# Antibody Fv edits against the *Peptostreptococcus* DUF3310 protein

Target, the DUF3310 protein of unknown function from *Peptostreptococcus*: MDKKIDSIRPNYYNDSKISPFDVIDDWQLDFYAGSILKYLKRAGKKPGEDRLKDLRKVKTYIDKMIDLEVSKSK

Starting Fv, numbered sequentially along each chain (H: marks heavy-chain residues, L: light-chain residues, and target residues have no prefix): VH: QVQLLESGGKLVKPGGSLRLSCAASGFNIGHFPMIWIRQAPGKGLEWISYISAMSGVKIYADSLMGRFTISRDNAKNSLYLQMNSLRTEDTAVYYCARIAEEFDDDEDQLISEIHWGQGTLVTVSS VL: DIVMTQSPLSLPVTPGEPASISCRSSQSIVNSLGYTYLEWYLQKPGQSPQLLIYLVSKRASGVPDRFSGSGSGTDFTLKISRVEAEDAGVYYCMQTRYVRYTFGGGTKVEIK

Backbone model:
């Protein structure tokens, strides 16, 4: 029996097939939170991209979210 | 590309109300923070209101004393400023603006820009 | 709120000469990664403000390289190496580190 299908992509497990954009849509994340998720997912996994650089991008967006929260109390 | 067009500015008597509109094109208005900035004739620029991306957190300058309300309609891709109890001191050109802060993945460089609309004149006079 | 102080208030300049505008913030506008959220705008008569410089020294798209920004901490400078007639207008610095954004009082550049 010669069956050639994409059976190595686990249809029953979404961990390897769930993109950050799928999560953004499902969780209704805003731009900052969605960007954080995107860079966390790819940190250290994209060729030519340093993991530290992606973590710094995450920190930048976290700082913006914190600043927004602080501004609400004024 | 990115365009913001304000409308609704006109002559209003003190104590009156007015709603300004800002039509956005080239981007989804719900995905970015948006602001209103005003400039009285012959004076400097003053930030007056902010609305956050998606969640719609609203922040106002203390100078407004609770008289203005910022809102957004994502279906119409438009931003609004409801102005109540208008005073002569509210006479100004009102600008909407989009706040953009994105990383350039190729350059690993932060790009941080504010994109301004054309402005609409509100005159509050007897 | 952060106070942004500009000087001078008015700056008459002969065409072809350099111009320099100072801006000072009342407190730090630097984030934890070292990004300094300082912008410069030019408002020409009858127009909306145009972004010239962001993050202290980065020129916005289409801005001539005669415009340069510099500074650190709380002290910032906009320089125009050779002023042209089209550079007339009011220049504003602005901080965007904190949501309650604030502008300098403006510097009117006049071409003599």
């Amino acid at each position: 029996m010669d069956k050639k299908i994409d059976s190595i992509r686990p249809n029953y497990y979404n961990d390897s097939k769930i993109s950050p954009f799928d999560v953004i849509d499902d969780w209704q994340l805003d731009f900052y939170a969605g960007s954080i998720l995107k860079y966390l997912k790819r940190a250290g996994k994209k060729p030519g991209e340093d993991r530290l650089k992606d973590l710094r991008k995450v920190k930048t967006y976290i700082d913006k979210m914190i600043d927004l929260e602080v501004s609400k109390s004024k | 590309q990115v365009q913001l067009l304000e409308s609704g500015g006109k002559l209003v008597k003190p104590g009156g109300s007015l709603r300004l509109s800002c039509a956005a094109s080239g981007f989804n208005i719900g995905h970015f923070p948006m602001i209103w900035i005003r400039q009285a004739p012959g004076k400097g620029l003053e930030w007056i209101s902010y609305i956050s991306a998606m969640s719609g957190v609203k922040i106002y300058a203390d100078s407004l004393m609770g008289r203005f309300t910022i809102s957004r309609d994502n279906a119409k891709n438009s931003l609004y400023l409801q102005m109540n109890s208008l005073r002569t001191e509210d006479t100004a050109v009102y600008y909407c603006a989009r706040i953009a802060e994105e990383f350039d993945d190729d350059e690993d460089q932060l790009i941080s820009e504010i994109h301004w609309g054309q402005g609409t004149l509100v005159t509050v006079s007897s | 709120d952060i106070v942004m102080t500009q000087s001078p208030l008015s700056l008459p300049v002969t065409p072809g000469e350099p111009a320099s505008i100072s801006c000072r913030s009342s407190q730090s506008i630097v984030n934890s990664l070292g990004y300094t959220y300082l912008e410069w705008y030019l408002q020409k008569p009858g127009q909306s403000p145009q972004l010239l410089i962001y993050l202290v020294s980065k020129r916005a798209s289409g801005v001539p390289d005669r415009f340069s920004g510099s500074g650190s901490g709380t002290d910032f400078t906009l320089k125009i190496s050779r002023v042209e007639a089209e550079d007339a207008g009011v220049y504003y610095c602005m901080q965007t580190r904190y949501v309650r954004y604030t502008f300098g009082g403006g510097t009117k550049v006049e071409i003599k």

All structures and outcomes below are computed predictions, untested by experiment.

## Trial 1: H:H31R/H:M54N/L:R100P

Against the target, the H:H31R/H:M54N/L:R100P form was predicted to perform on a par with the baseline, initially the starting design. In CDR-H1, histidine had only grazed F31, whereas arginine made a backbone hydrogen bond with it, packed on D30 and formed a salt bridge with D25. However, H:N54 loosened its hold on D30, L:P100 gave up a like-charge contact with K74, and H:D105 lost its bonds to Y39 and R42. Gains and losses may have cancelled, and the edits were dropped.

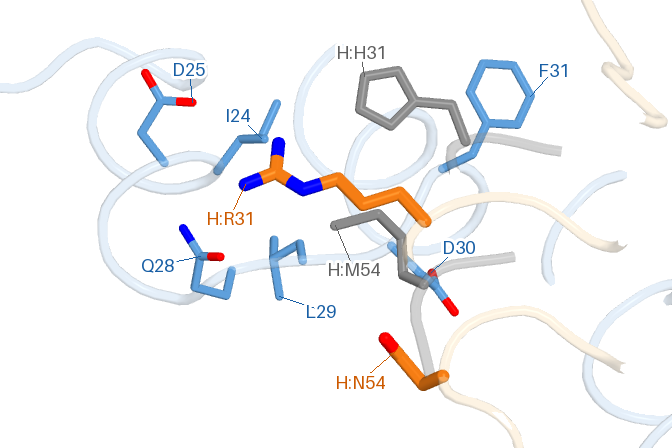
H:H31R/H:M54N near D25, D30 and F31, with old side chains in gray, new ones in orange and target residues in blue. Each close-up shows one of several predicted models, with close polar atoms joined by dashes; some don't hold up in repeat predictions, and the text doesn't count them.

## Trial 2: H:I59L/L:L33V/L:Y37N

Predicted binding under H:I59L/L:L33V/L:Y37N was preserved. H:L59 still packed on S71 and L:V33 on R56 and K59, as suits conservative aliphatic swaps. The shorter L:N37 lost the tyrosine's contact with K64, while H:E101 gained a hydrogen bond to Y32 and H:D105 again lost its partners. The baseline stood.

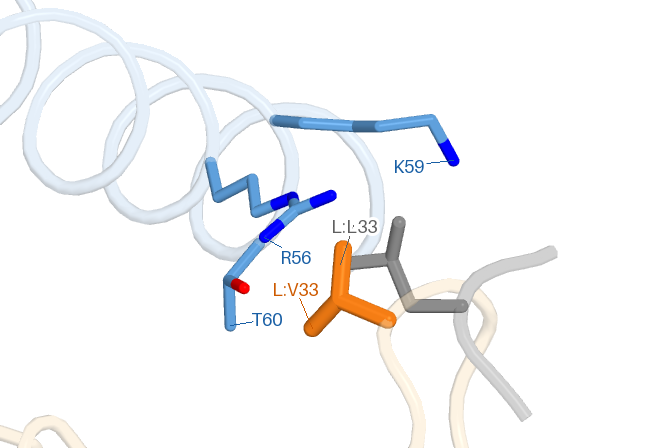
L:L33V beside R56, K59 and T60.

## Trial 3: H:H31W/H:S52T/H:K58I

H:H31W/H:S52T/H:K58I probably left the Fv binding more tightly, and became the baseline. Tryptophan spread across I24, D30 and F31 and made a backbone hydrogen bond with F31. In CDR-H2, H:T52 touched L68 more lightly than serine had, and H:I58 just reached K72. A large ring covering a partly hydrophobic patch is the likeliest explanation, although it was not tested alone.

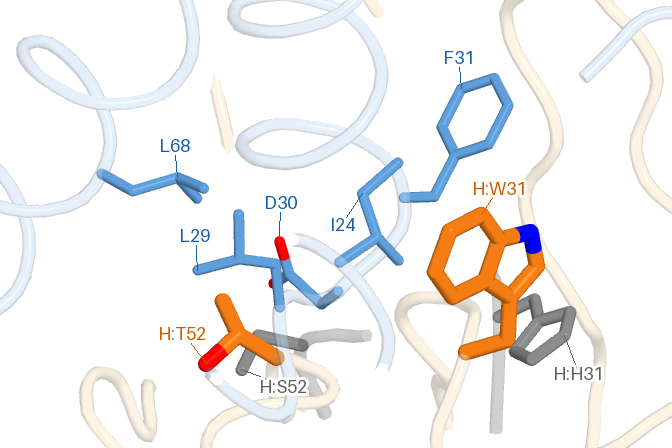
H:H31W/H:S52T with I24, D30, F31 and L68.

## Trial 4: H:F32A/H:D108F

Carrying H:F32A/H:D108F, the Fv was probably a weaker binder than the baseline, which was retained. H:F32 had packed on F31, and H:D108 in CDR-H3 had formed a salt bridge with K57. The variant could not be placed reliably on the target, so its contacts are unknown. Either removing the ring or taking an acid away from a lysine-rich surface could have been responsible.

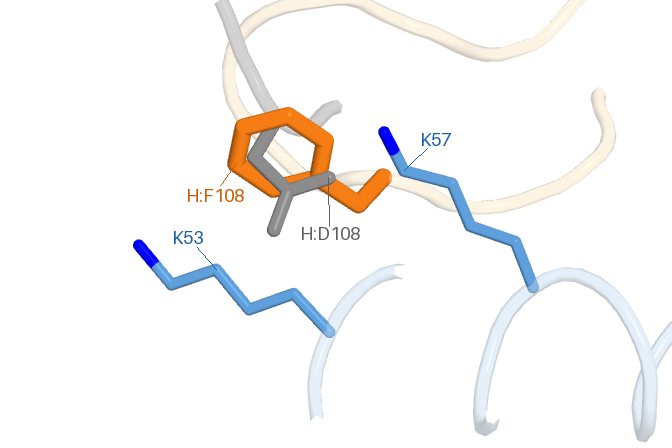
H:D108F near K53 and K57, with the variant laid onto the earlier design's pose.

## Trial 5: H:G56S/H:D105E/H:D106N

When it came to H:G56S/H:D105E/H:D106N, modelled binding stayed where it was. H:S56 brushed K72 as glycine had, H:E105 lost a faint contact with Y39, and H:106 had no lasting partner before or after. These positions appeared peripheral, and the edits were not kept.

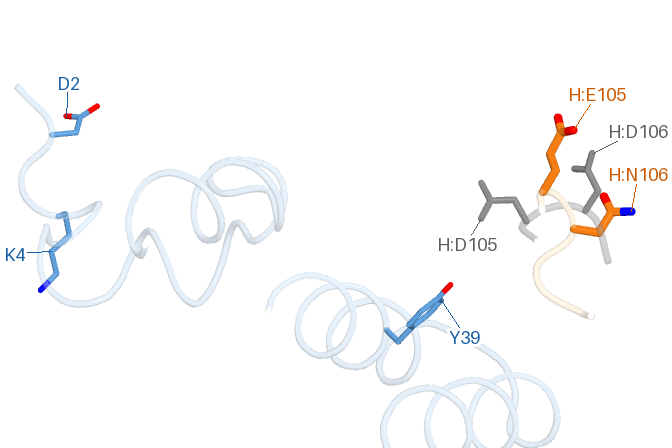
H:D105E/H:D106N with D2, K4 and Y39.

## Trial 6: H:F103G/L:R100N/L:Y101L

The H:F103G/L:R100N/L:Y101L form was predicted to perform far worse than the baseline and was discarded. H:F103 had rested on K57, T60 and Y61, whereas in CDR-L3, L:R100 had sat near the like-charged K74 and L:Y101 had only skimmed K64. No dependable pose emerged. Loss of the phenyl ring, which filled space that glycine cannot, is the most plausible cause, though the light-chain edits may have contributed.

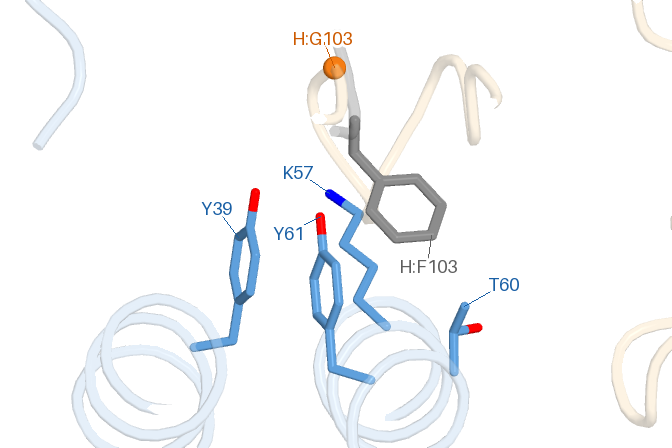
H:F103G near K57, T60 and Y61, with the variant laid onto the earlier design's pose.

## Trial 7: H:A53G/H:V57I

Predicted binding under H:A53G/H:V57I was improved, and both edits were carried forward. Isoleucine kept valine's contacts with L68 and K72 and extended to E69. Glycine withdrew from D30, while H:W31 gained packing on L29, H:T52 on L68 and H:M54 on Q28. Removing one methyl group and adding another may have let CDR-H2 settle more closely.

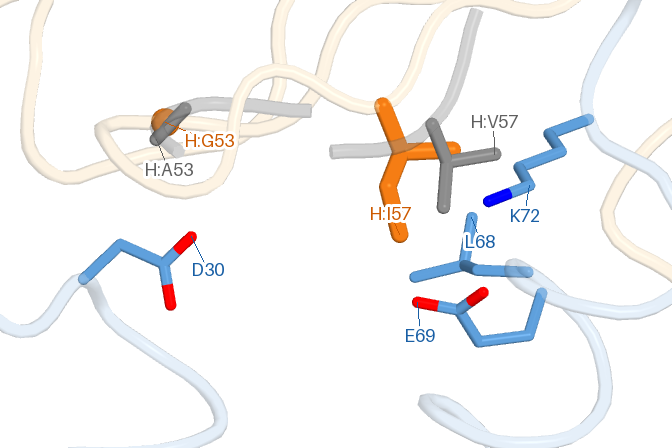
H:V57I/H:A53G with D30, L68, E69 and K72.

## Trial 8: H:T52S/H:I58T

H:T52S/H:I58T probably left the Fv binding just as tightly, and the baseline was unchanged. Serine made less contact with L68, H:T58 lost the backbone hydrogen bond that isoleucine had formed with S73, and H:S55 lost its bonds to D30. These contacts seemed dispensable, which indirectly supports tryptophan as the main contributor in trial 3.

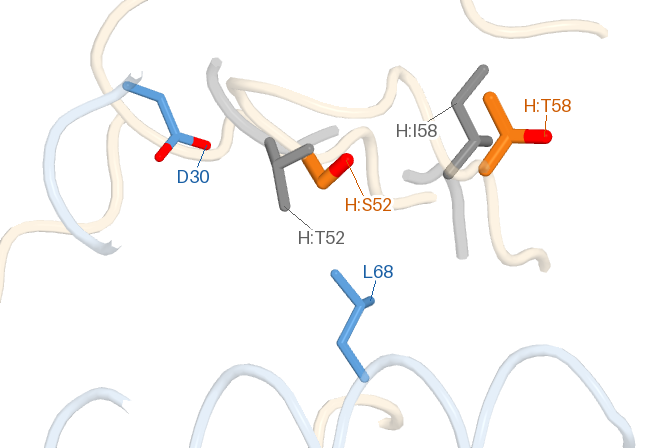
H:T52S/H:I58T with D30 and L68.

## Trial 9: H:Y50V/H:I59L

Carrying H:Y50V/H:I59L, the Fv was probably a weaker binder, and the pair was set aside. Valine no longer reached L68, on which the tyrosine had packed. H:L59 kept S71 but lost L68 and K72, and neighboring hydrogen bonds to D30 and S73 disappeared. Since H:I59L had been tolerated in trial 2, albeit in another background, suspicion falls mainly on the missing aromatic ring.

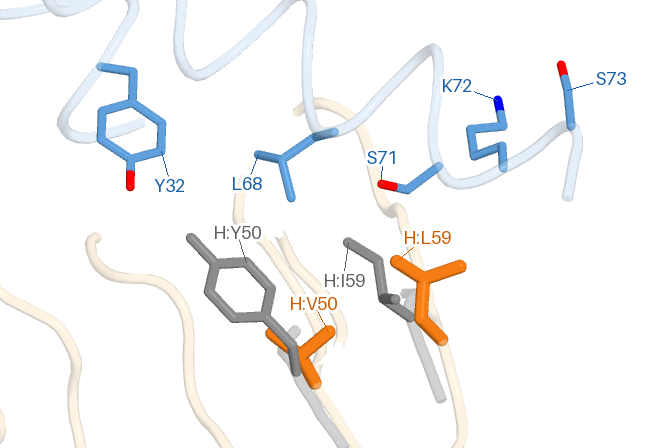
H:I59L/H:Y50V with L68, S71, K72 and S73.

## Trial 10: H:F103N/H:D105P/L:S32G

With H:F103N/H:D105P/L:S32G, modelled binding got far worse, and the baseline stood. Asparagine hydrogen-bonded to Y39 and still touched K57, but abandoned T60 and Y61. Proline removed faint contacts with Y39, R42 and K46, and L:G32 lost serine's hydrogen bonds to K59 and D63. As in trial 6, a large drop accompanied removal of H:F103, suggesting that a small polar group cannot replace its ring, though the other edits may share the blame.

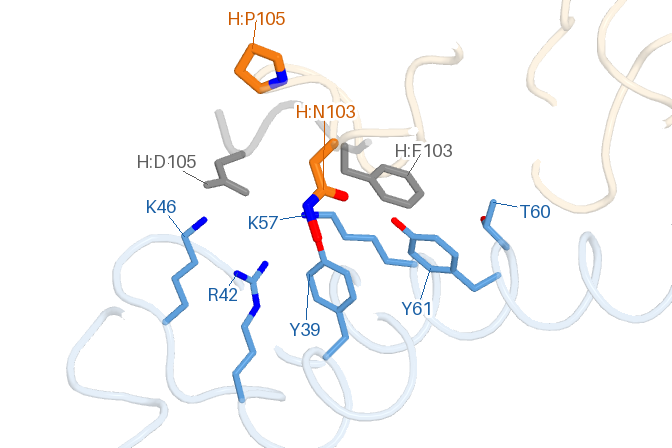
H:F103N/H:D105P with Y39, R42, K57, T60 and Y61.

## Trial 11: H:G53M/H:I58L/H:D105S

The H:G53M/H:I58L/H:D105S form was predicted to perform worse than the baseline and was not adopted. Where glycine had grazed D30, methionine packed on F31 and Y32, but the pose shifted and H:W31 lost I24, L29 and D30. H:L58 kept the backbone bond to S73, and H:S105 lost only light contacts. Bulk at H:53 may have displaced the tryptophan from its patch.

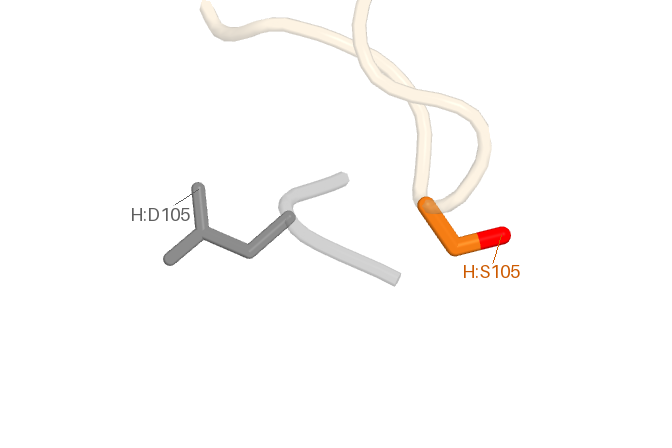
H:D105S, with the old binder laid onto the new pose and no target residue near enough to draw.

## Trial 12: H:T52I/H:I57V/H:E102D

Predicted binding under H:T52I/H:I57V/H:E102D was impaired, so the baseline remained. H:I52 packed on D30 and Y32 instead of L68, and H:V57 kept K72 but lost L68 and E69. The shorter H:D102 exchanged packing on F31 for glancing contacts with F31, K38, Y39 and Y61. Thinner coverage of both L68 and F31 plausibly explained the decline.

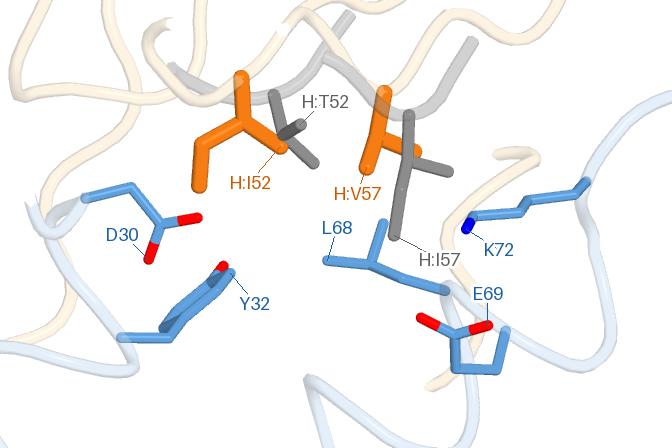
H:I57V/H:T52I with D30, Y32, L68, E69 and K72.

## Trial 13: H:W31R/H:M54N/H:S112A

H:W31R/H:M54N/H:S112A probably left the Fv binding less tightly, and was dropped. Arginine retained the backbone bond to F31 but none of tryptophan's packing. H:N54 lost Q28 and scarcely met D30, while H:112 remained out of contact. The same arginine and asparagine had been tolerated in trial 1, when there was no tryptophan to lose, suggesting that the ring mattered beyond the backbone bond.

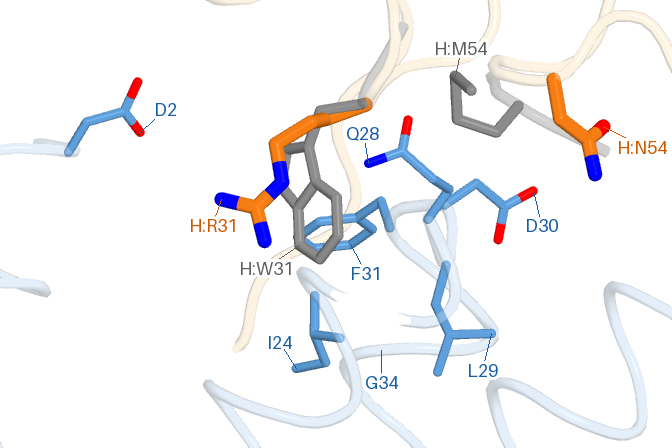
H:W31R/H:M54N with I24, Q28, L29, D30 and F31.

## Trial 14: H:I59V/L:T96V

Carrying H:I59V/L:T96V, the Fv was probably no different a binder from the baseline, which was kept. H:V59 held S71 but lost L68 and K72, and L:V96 turned a light contact with K64 into a backbone hydrogen bond. H:59 had lost the same contacts in trial 9, which again points to H:Y50V as the costlier edit there.

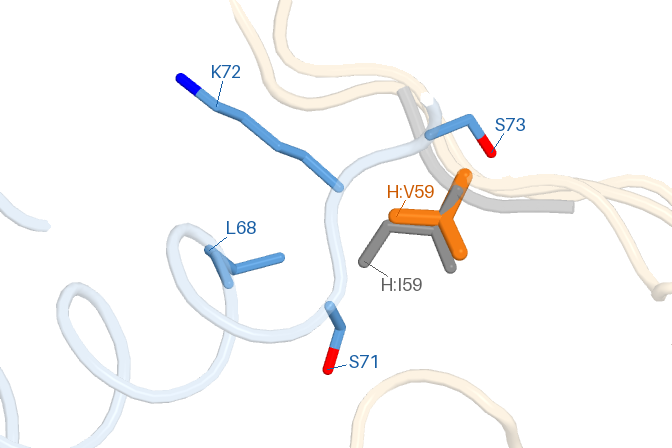
H:I59V beside L68, S71, K72 and S73.

## Trial 15: H:W31E/H:Y50W

When it came to H:W31E/H:Y50W, modelled binding got far worse, and neither edit was retained. Glutamate lost tryptophan's packing and backbone bond, keeping only a trace of contact with F31, and H:E102 also lost F31. H:W50 still packed on L68. An acid probably suits a hydrophobic patch bordered by D25 and D30 poorly, although a cost from the larger ring at H:50 cannot be excluded.

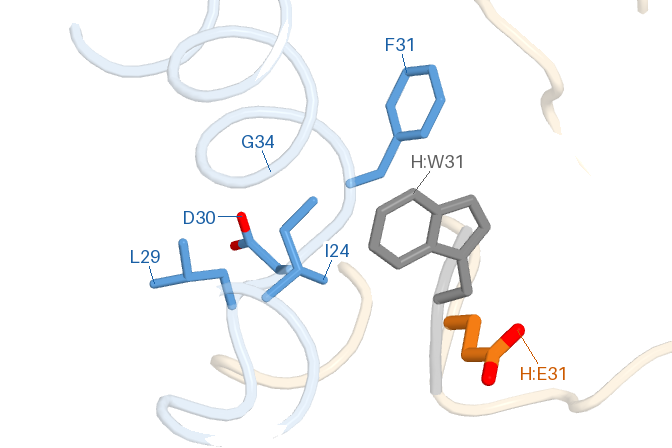
H:W31E with I24, L29, D30, F31 and G34.

## Trial 16: H:I29F/L:L33S

The H:I29F/L:L33S form was predicted to perform better than the baseline and replaced it. In CDR-L1, serine traded leucine's packing on R56 for a hydrogen bond to T60, a good match between small polar side chains. H:29 made no lasting contact in either form, yet H:W31 exchanged L29 for G34, and the backbones of H:G53 and H:M54 bonded to D30. Phenylalanine may have reshaped the heavy-chain loops, but the two effects could not be separated.

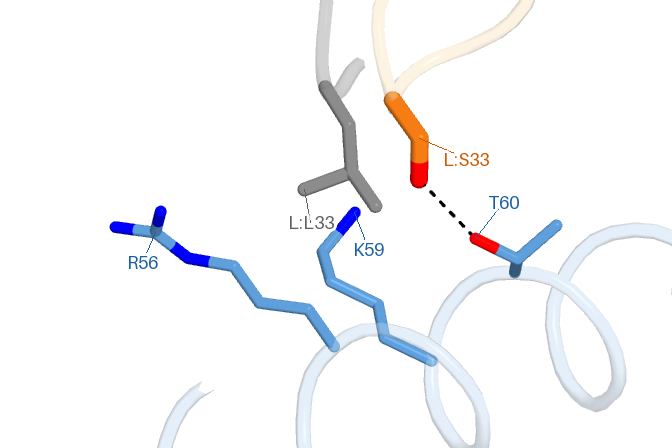
L:L33S beside R56, K59 and T60.

## Trial 17: H:I111K/L:I29L/L:Y37R

Predicted binding under H:I111K/L:I29L/L:Y37R was improved, and all three edits were kept. None of these positions held a steady target contact before or after. Elsewhere, H:A100 gained packing on F31 and H:E101 gained packing on K64 and a backbone bond to Y32, while salt bridges from H:D105, H:D108 and L:R97 were lost. The contacts do not clearly explain the gain, which may have been indirect.

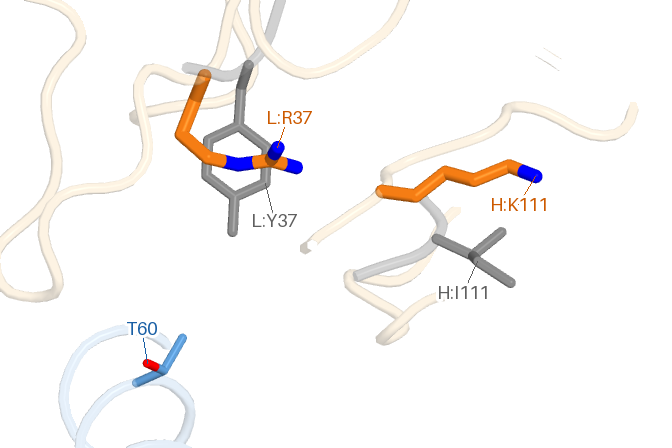
H:I111K/L:Y37R with T60.

## The accumulated edits and the target's preferences

The best design carried H:I29F/H:H31W/H:S52T/H:A53G/H:V57I/H:K58I/H:I111K and L:I29L/L:L33S/L:Y37R. It was predicted to bind far better than the starting Fv, with a confidently modelled interface.

Final Fv: VH: QVQLLESGGKLVKPGGSLRLSCAASGFNFGWFPMIWIRQAPGKGLEWISYITGMSGIIIYADSLMGRFTISRDNAKNSLYLQMNSLRTEDTAVYYCARIAEEFDDDEDQLKSEIHWGQGTLVTVSS VL: DIVMTQSPLSLPVTPGEPASISCRSSQSLVNSSGYTRLEWYLQKPGQSPQLLIYLVSKRASGVPDRFSGSGSGTDFTLKISRVEAEDAGVYYCMQTRYVRYTFGGGTKVEIK

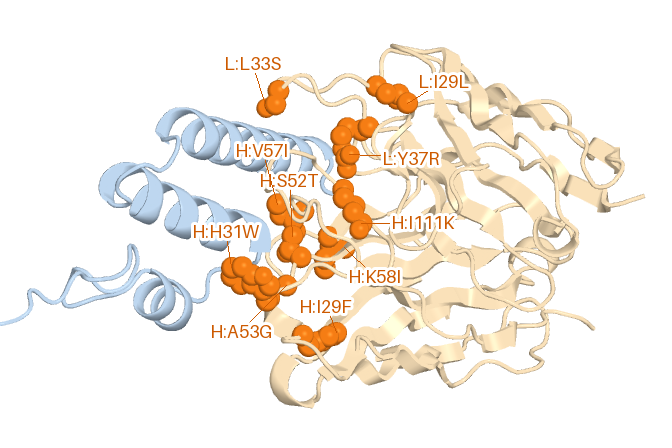
The final complex, with the target in pale blue, the binder in pale orange and side chains that differ from the start as orange spheres.

Although edits were always tested in groups, the predictions favored aromatic coverage of three target patches. H:W31, supported by H:F32, covered the region of I24, D30 and F31. H:F103 lay on K57, T60 and Y61, and H:Y50 joined the aliphatic H:I57 on L68. Glycine at H:53 appeared to let the CDR-H2 backbone approach D30, while H:59 tolerated several aliphatic residues.

Around these patches, the favored design presented acids to the target's basic residues: H:E101 to K64, H:E107 to R42 and K57, and H:D108 to K53. The small hydroxyl side chains of L:S32 and L:S33 met D63 and T60. Individual salt bridges, notably that of H:D105, could nevertheless be lost without a predicted penalty. On this evidence, a binder should avoid charged replacements for H:W31, small or polar residues at H:103, a short side chain at H:50 and bulk at H:53.